The target is a FLYWCH-type domain-containing protein from Macrosiphum euphorbiae.

Target sequence: MEVIKSNKGGNKICWRGYTYIMKHQGRKRLTWRCTKERSLKCRGTMYTDLQIGHPQIGKVHSHIADKHEVNAIKCIYKLKEAAKQTKTNPAEIYAENVKTLDAQSQA

Starting binder sequence: SNEFVDIMMKVLLGNNADFMRRLVNGEKVTEKEVDEAKKRIKKRIGGLSKEIQESIRKTIEAIVKLLTDEDKALKKFMKKLLN

All structures and binding outcomes here are computational predictions, and none comes from an assay.

## Design 1: L66K and D71L

The starting binder is the first template, the design on which edits are made. Its Leu66, in helix 4, rests against the target's Glu69, Ala72, Ile73 and Ile76, while its loop residue Asp71 forms a salt bridge with target Lys80. Here's the takeaway for L66K with D71L: predicted binding deteriorates sharply.

The variant cannot be placed reliably on the target, so its contacts are unknown. Putting a charge on a largely nonpolar patch and removing a salt bridge could both contribute. Neither edit is kept.

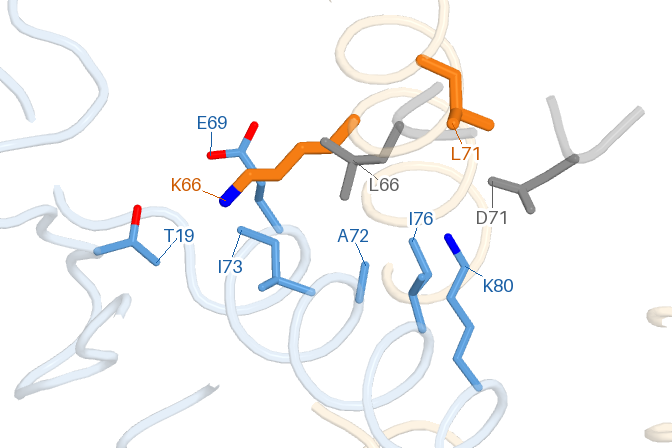
L66K and D71L, overlaid on the earlier pose near target Glu69, Ala72, Ile73, Ile76 and Lys80, with old side chains gray, new ones orange and target residues blue. These views use one predicted model apiece and draw its polar contacts as dashes; only those that persist from model to model count as bonds in the text.

## Design 2: M8V and R21F

The binder's Met8, in helix 1, touches target Cys75, and its Arg21, in helix 2, touches target Ala83. The M8V/R21F variant is predicted to bind about as tightly as the template.

Val8 still reaches Cys75, and Phe21 covers target Ala82 as well as Ala83. Target Leu79 gains the binder's Val24 and Leu74 as neighbors but loses Leu12, so the changes may offset one another. The template stays.

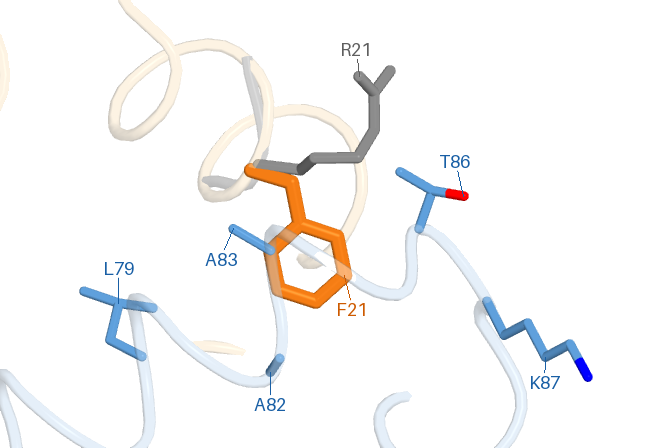
R21F near target Ala82 and Ala83, with the old binder overlaid on the new pose.

## Design 3: V5E and M9L

In binder helix 1, Val5 lies against the target's Asn71, Lys74 and Lys78, and Met9 against its Lys78 and Leu79. According to the prediction, V5E with M9L likely favors complex formation.

Glu5 forms a salt bridge with Lys78, although it also sits near the like charge of target Glu2. Leu9 retains only Lys78, while binder Met20 picks up Leu79 and binder Ile63 picks up target Cys75. An acid beside lysines is a plausible source of the gain, but this pair alone cannot assign credit. The variant becomes the template.

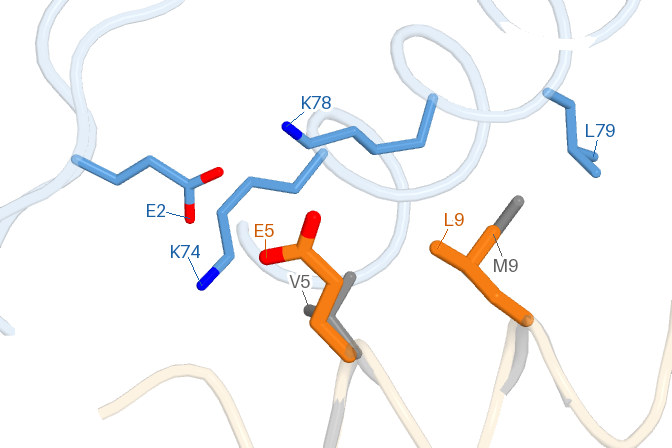
V5E and M9L near target Glu2, Lys74, Lys78 and Leu79, with the old binder overlaid on the new pose.

## Design 4: E5V

This edit returns binder Glu5, the partner of target Lys78, to valine and leaves Leu9 in place. Variant E5V behaves as a compromised binder in the computation.

The binder shifts, and Val5 again meets the target's Asn71, Lys74 and Lys78, with no salt bridge. Binder Leu9 takes over from Met20 against target Leu79. Because only one residue changes, this comparison supports glutamate at position 5, probably for its charge. Glu5 stays.

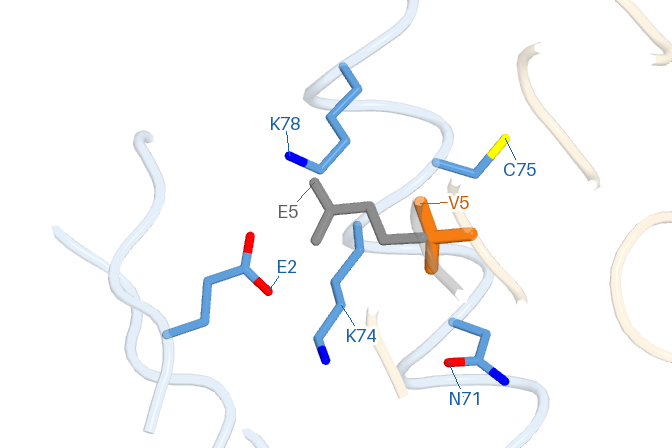
E5V beside target Glu2, Asn71, Lys74 and Lys78.

## Design 5: N2D

Asn2, in the loop at the binder's start, only grazes target Glu2. Under N2D, predicted binding to the target is essentially unaffected.

Asp2 makes a salt bridge with target Lys74. Near a chain end, such a pair may earn little, since water competes for both charges and a mobile segment must be held still. The edit is not kept.

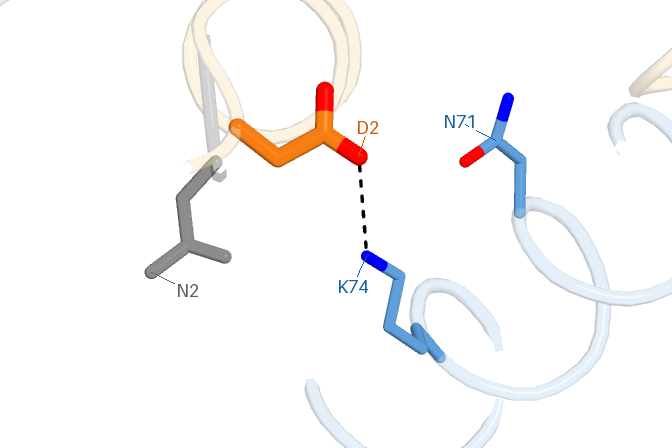
N2D near target Asn71 and Lys74, with the old binder overlaid on the new pose.

## Design 6: A62H

Ala62, in binder helix 4, has only glancing contact with the target's His68, Glu69 and Ala72. The takeaway for A62H is that computed binding holds steady.

His62 leans on His68 and Glu69 and hydrogen-bonds to target Asp66. The cost of stripping water from these polar groups may cancel the benefit. The template keeps alanine.

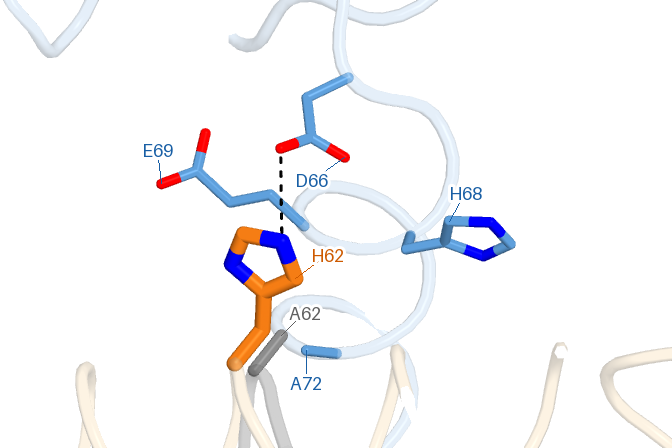
A62H beside target Asp66, His68, Glu69 and Ala72.

## Design 7: V24W and L66I

Val24, in binder helix 2, meets target Lys80 and Ala83, while binder Leu66 covers target Glu69, Ala72, Ile73 and Ile76. The V24W/L66I variant is expected to bind less tightly than the template.

Trp24 extends to target Ile76 and Leu79, but Ile66 holds only Ala72 and Ile76. Binder Asp71 loses its salt bridge to Lys80, and binder Met20 leaves Leu79. The bulky ring may crowd its neighbors, or isoleucine's earlier branch may fit poorly. Both edits are dropped.

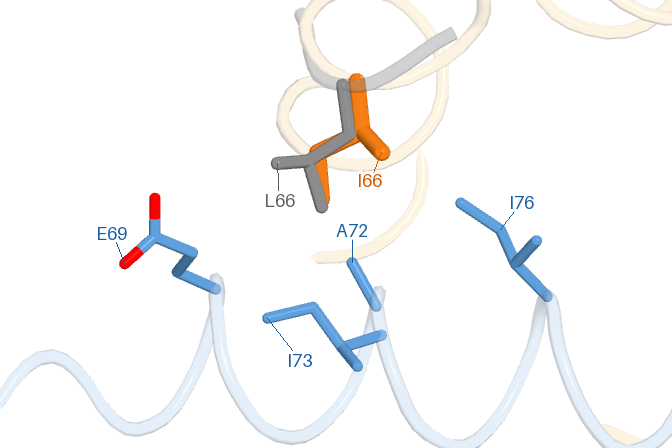
L66I beside target Glu69, Ala72, Ile73 and Ile76.

## Design 8: F4T

Phe4, in binder helix 1, sets its ring against target Asn71. As modelled, F4T likely favors complex formation.

Thr4 hardly reaches Asn71, but binder Glu5 now lies against target Lys74, and binder Leu9 against target Leu79. Removing a large ring from beside a polar residue may let the rest of the helix settle better. F4T joins V5E and M9L in the template.

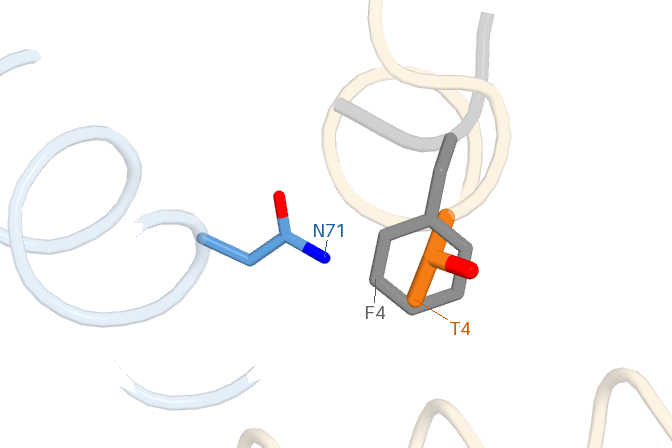
F4T near target Asn71, with the old binder overlaid on the new pose.

## Design 9: N25Q and T59W

Asn25, in binder helix 2, brushes target Ala83, and Thr59, in binder helix 4, sits against target Asn71 and Ala72. Variant N25Q/T59W behaves as a severely compromised binder in the prediction.

Gln25 hydrogen-bonds to the backbone of Ala83, while Trp59 keeps only Asn71. Binder helix 1 also suffers: Glu5 no longer packs against target Lys78, and Leu9 and Leu12 lose target Leu79. Tryptophan may wedge the surfaces apart, though its effect is not isolated. The template stays.

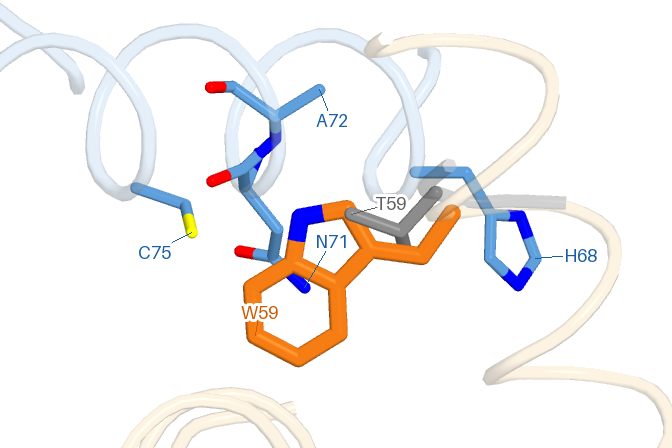
T59W beside target His68, Asn71, Ala72 and Cys75.

## Design 10: G14E and A37V

The binder's Gly14, in helix 1, and Ala37, in helix 3, make no lasting contact with the target. Under G14E and A37V, modelled binding is about the same.

Neither new side chain engages the target steadily, which probably explains the result, although binder Leu9 gains target Cys75. Neither edit is carried forward.

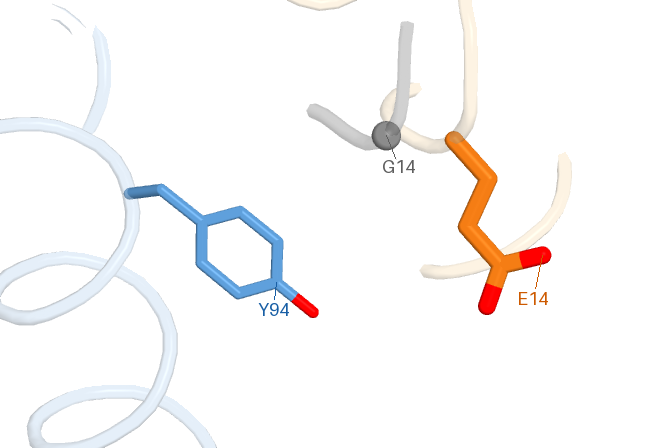
G14E shown with target Tyr94.

## Design 11: M8L and I63A

In the current template, Met8 just skims target Cys75, while Ile63, in helix 4, covers target Ala72, Cys75 and Ile76. Here's the takeaway for M8L with I63A: predicted binding holds steady.

Ala63 keeps only Ile76, but Leu8 settles on Cys75, and binder Glu5 adds target Asn71 and Cys75. Closer packing by helix 1 may make up for the smaller side chain. The template is unchanged.

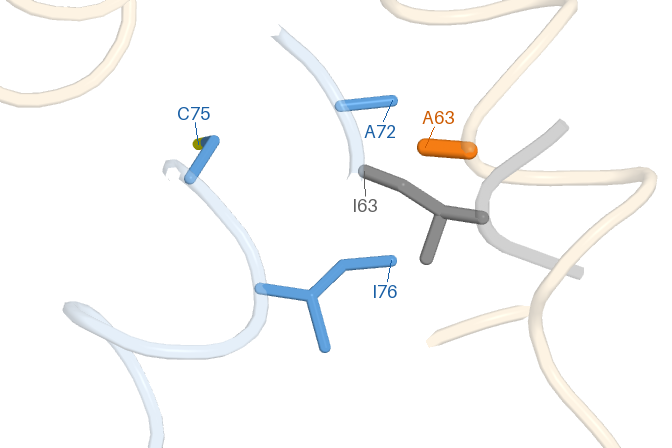
I63A beside target Ala72, Cys75 and Ile76.

## Design 12: V24W and L66F

Binder Val24 touches target Lys80 and Ala83, and binder Leu66 now rests on target Ala72, Ile73 and Ile76. The complex with the V24W/L66F variant is predicted to be far weaker than with the template.

Trp24 again adds target Ile76 and Leu79, and binder Asp71 again loses its salt bridge. Phe66 meets target Glu69 and Ile73 but gives up Ala72 and Ile76, and binder Leu12 leaves Leu79. The two rings are probably too bulky together for this surface, and neither is kept.

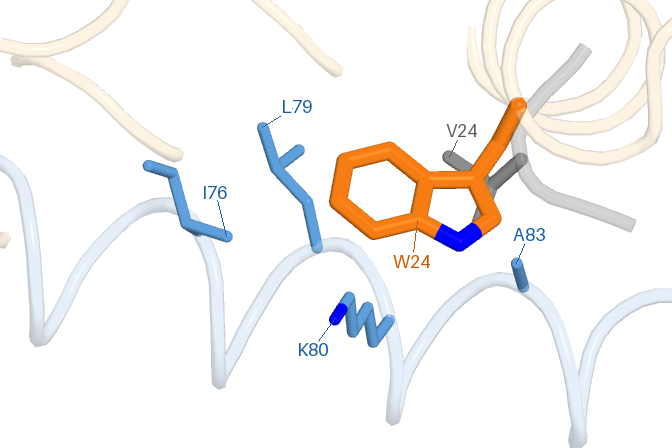
V24W beside target Ile76, Leu79, Lys80 and Ala83.

## Design 13: D18Y and I63M

Asp18, in binder helix 2, has no regular target partner, whereas binder Ile63 contacts target Ala72, Cys75 and Ile76. By the computation, D18Y with I63M likely leaves complex formation unaffected.

Met63 preserves those contacts, as a similarly sized nonpolar residue might. Tyr18 reaches target Pro90 and binder Leu9 gains Cys75, with no evident net benefit. The template stays.

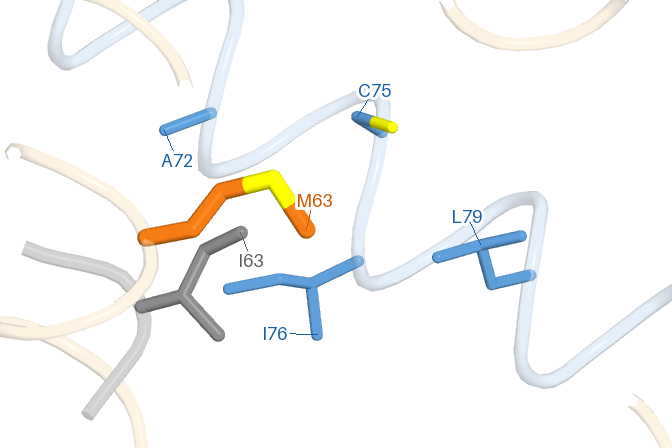
I63M beside target Ala72, Cys75, Ile76 and Leu79.

## Design 14: L67I

Leu67, in the loop after binder helix 4, leans on target Ile76. Variant L67I is modelled as a binder roughly equivalent to the template.

Ile67 scarcely reaches Ile76, which suggests that close contact from this position matters little. Leucine is retained.

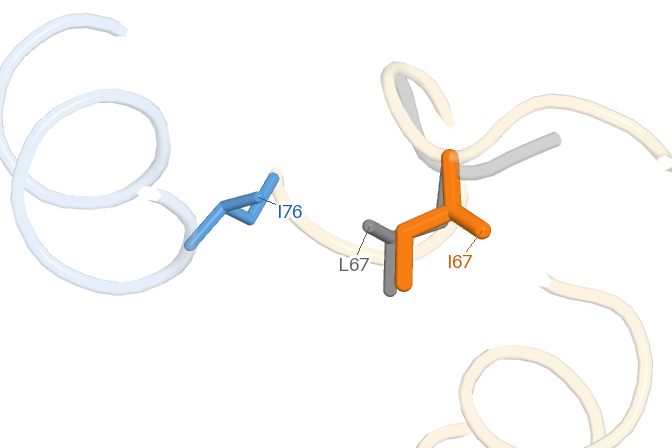
L67I beside target Ile76.

## Design 15: N2R and I63N

Binder Asn2 now grazes target Lys74, and binder Ile63 sits on target Ala72, Cys75 and Ile76. Under N2R and I63N, predicted binding to the target is worse.

The binder shifts, Arg2 finds no stable partner, and Asn63 keeps Ala72 and Ile76 while binder Met8 takes up Cys75. Burying a polar amide on a nonpolar patch is a likely cost, and arginine may be repelled by the nearby lysine. The two effects cannot be separated here, and both edits are dropped.

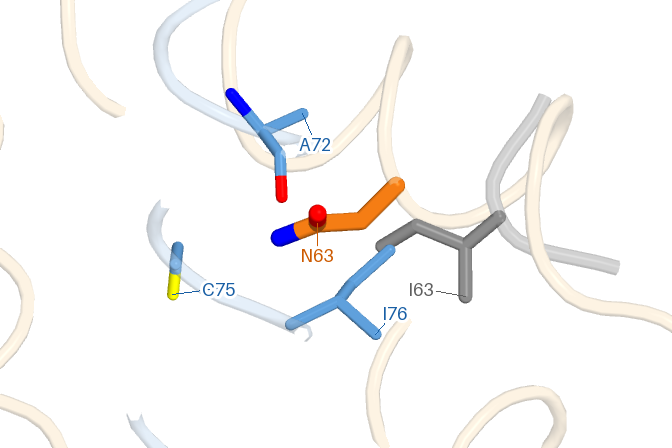
I63N beside target Ala72, Cys75 and Ile76.

## Design 16: L66M

Here binder Leu66, which contacts target Ala72, Ile73 and Ile76, changes alone. The takeaway for L66M is that computed binding deteriorates.

Met66 keeps all those partners and adds target Glu69, so the contacts do not explain the loss. Flexible methionine may pay more to be fixed in place, or fill the site less snugly. Leu66 stays.

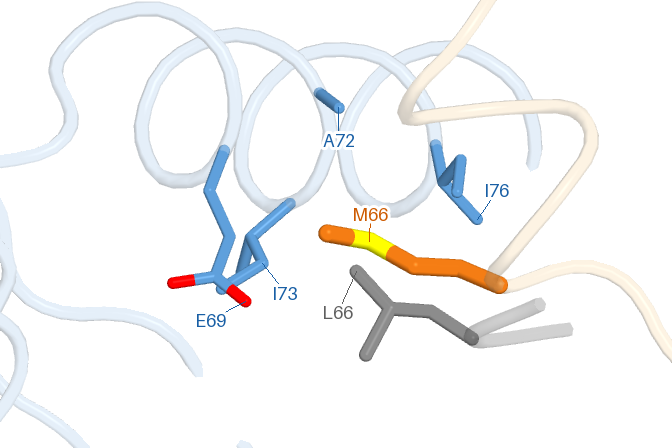
L66M beside target Glu69, Ala72, Ile73 and Ile76.

## Design 17: I63V

This edit trims a methyl group from binder Ile63, which lies against target Ala72, Cys75 and Ile76. The I63V variant is expected to bind about as tightly as the template.

Val63 loses Cys75, but the binder's Met8 and Leu9 both gain it, so helix 1 again appears to compensate. The edit is not adopted.

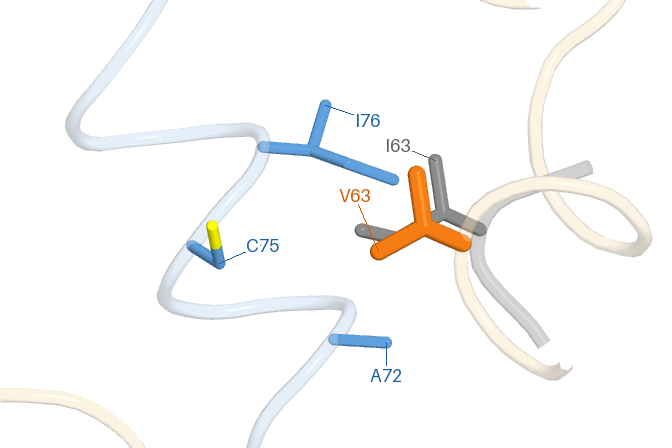
I63V beside target Ala72, Cys75 and Ile76.

## Design 18: D71Q

This edit removes the charge of binder Asp71, the salt-bridge partner of target Lys80. In the prediction, D71Q likely leaves complex formation unaffected.

Gln71 only brushes Lys80, and binder Leu9 gains target Cys75. The bridge therefore seems dispensable, and its loss alone probably does not explain designs 1, 7 and 12. The template keeps Asp71.

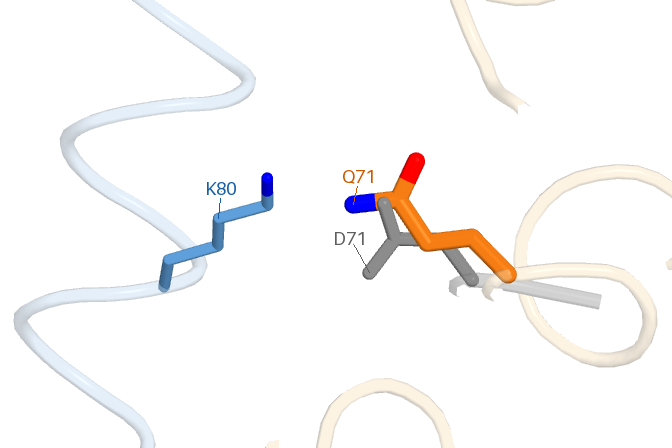
D71Q beside target Lys80.

## What the target wants

The best design is design 8, which carries F4T, V5E and M9L. It is predicted to bind far better than the starting binder, and its interface is modelled with confidence.

Final binder sequence: SNETEDIMLKVLLGNNADFMRRLVNGEKVTEKEVDEAKKRIKKRIGGLSKEIQESIRKTIEAIVKLLTDEDKALKKFMKKLLN

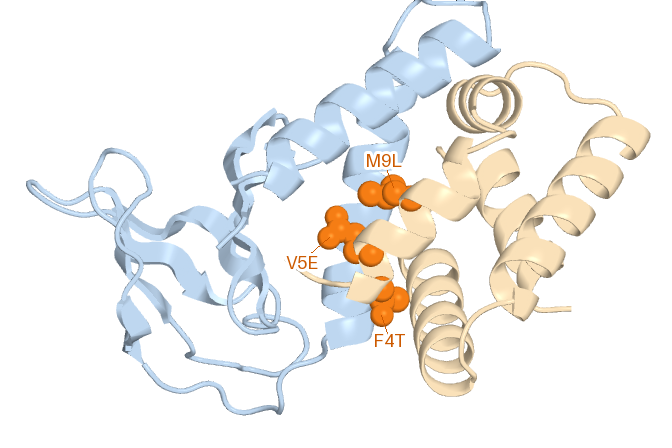
The final complex, with the target pale blue, the binder pale orange and the side chains changed by F4T, V5E and M9L as orange spheres.

The predictions favor medium-sized nonpolar side chains along the target helix from His68 to Ala83. The binder's Ile63 and Leu66 cover the patch around target Ala72 and Ile76, its Leu9, Leu12, Leu13 and Met20 gather around target Leu79, and its Arg21 and Val24 meet target Ala83. Leucine is preferred at binder position 66: every variant replacing it fares worse, though only methionine is tested alone. Position 63 is more forgiving, accepting valine and, alongside other edits, alanine or methionine.

On binder helix 1, the predictions favor glutamate at position 5, which bridges to target Lys74 and Lys78 in the final complex, and the smaller, polar threonine over phenylalanine at position 4. Salt bridges from binder positions 2 and 71, or a hydrogen bond from position 62, make little computed difference.

The predictions argue against large aromatic rings at binder positions 24, 59 and 66, a charge at 66 and a polar residue at 63, although each of these warnings rests on paired edits.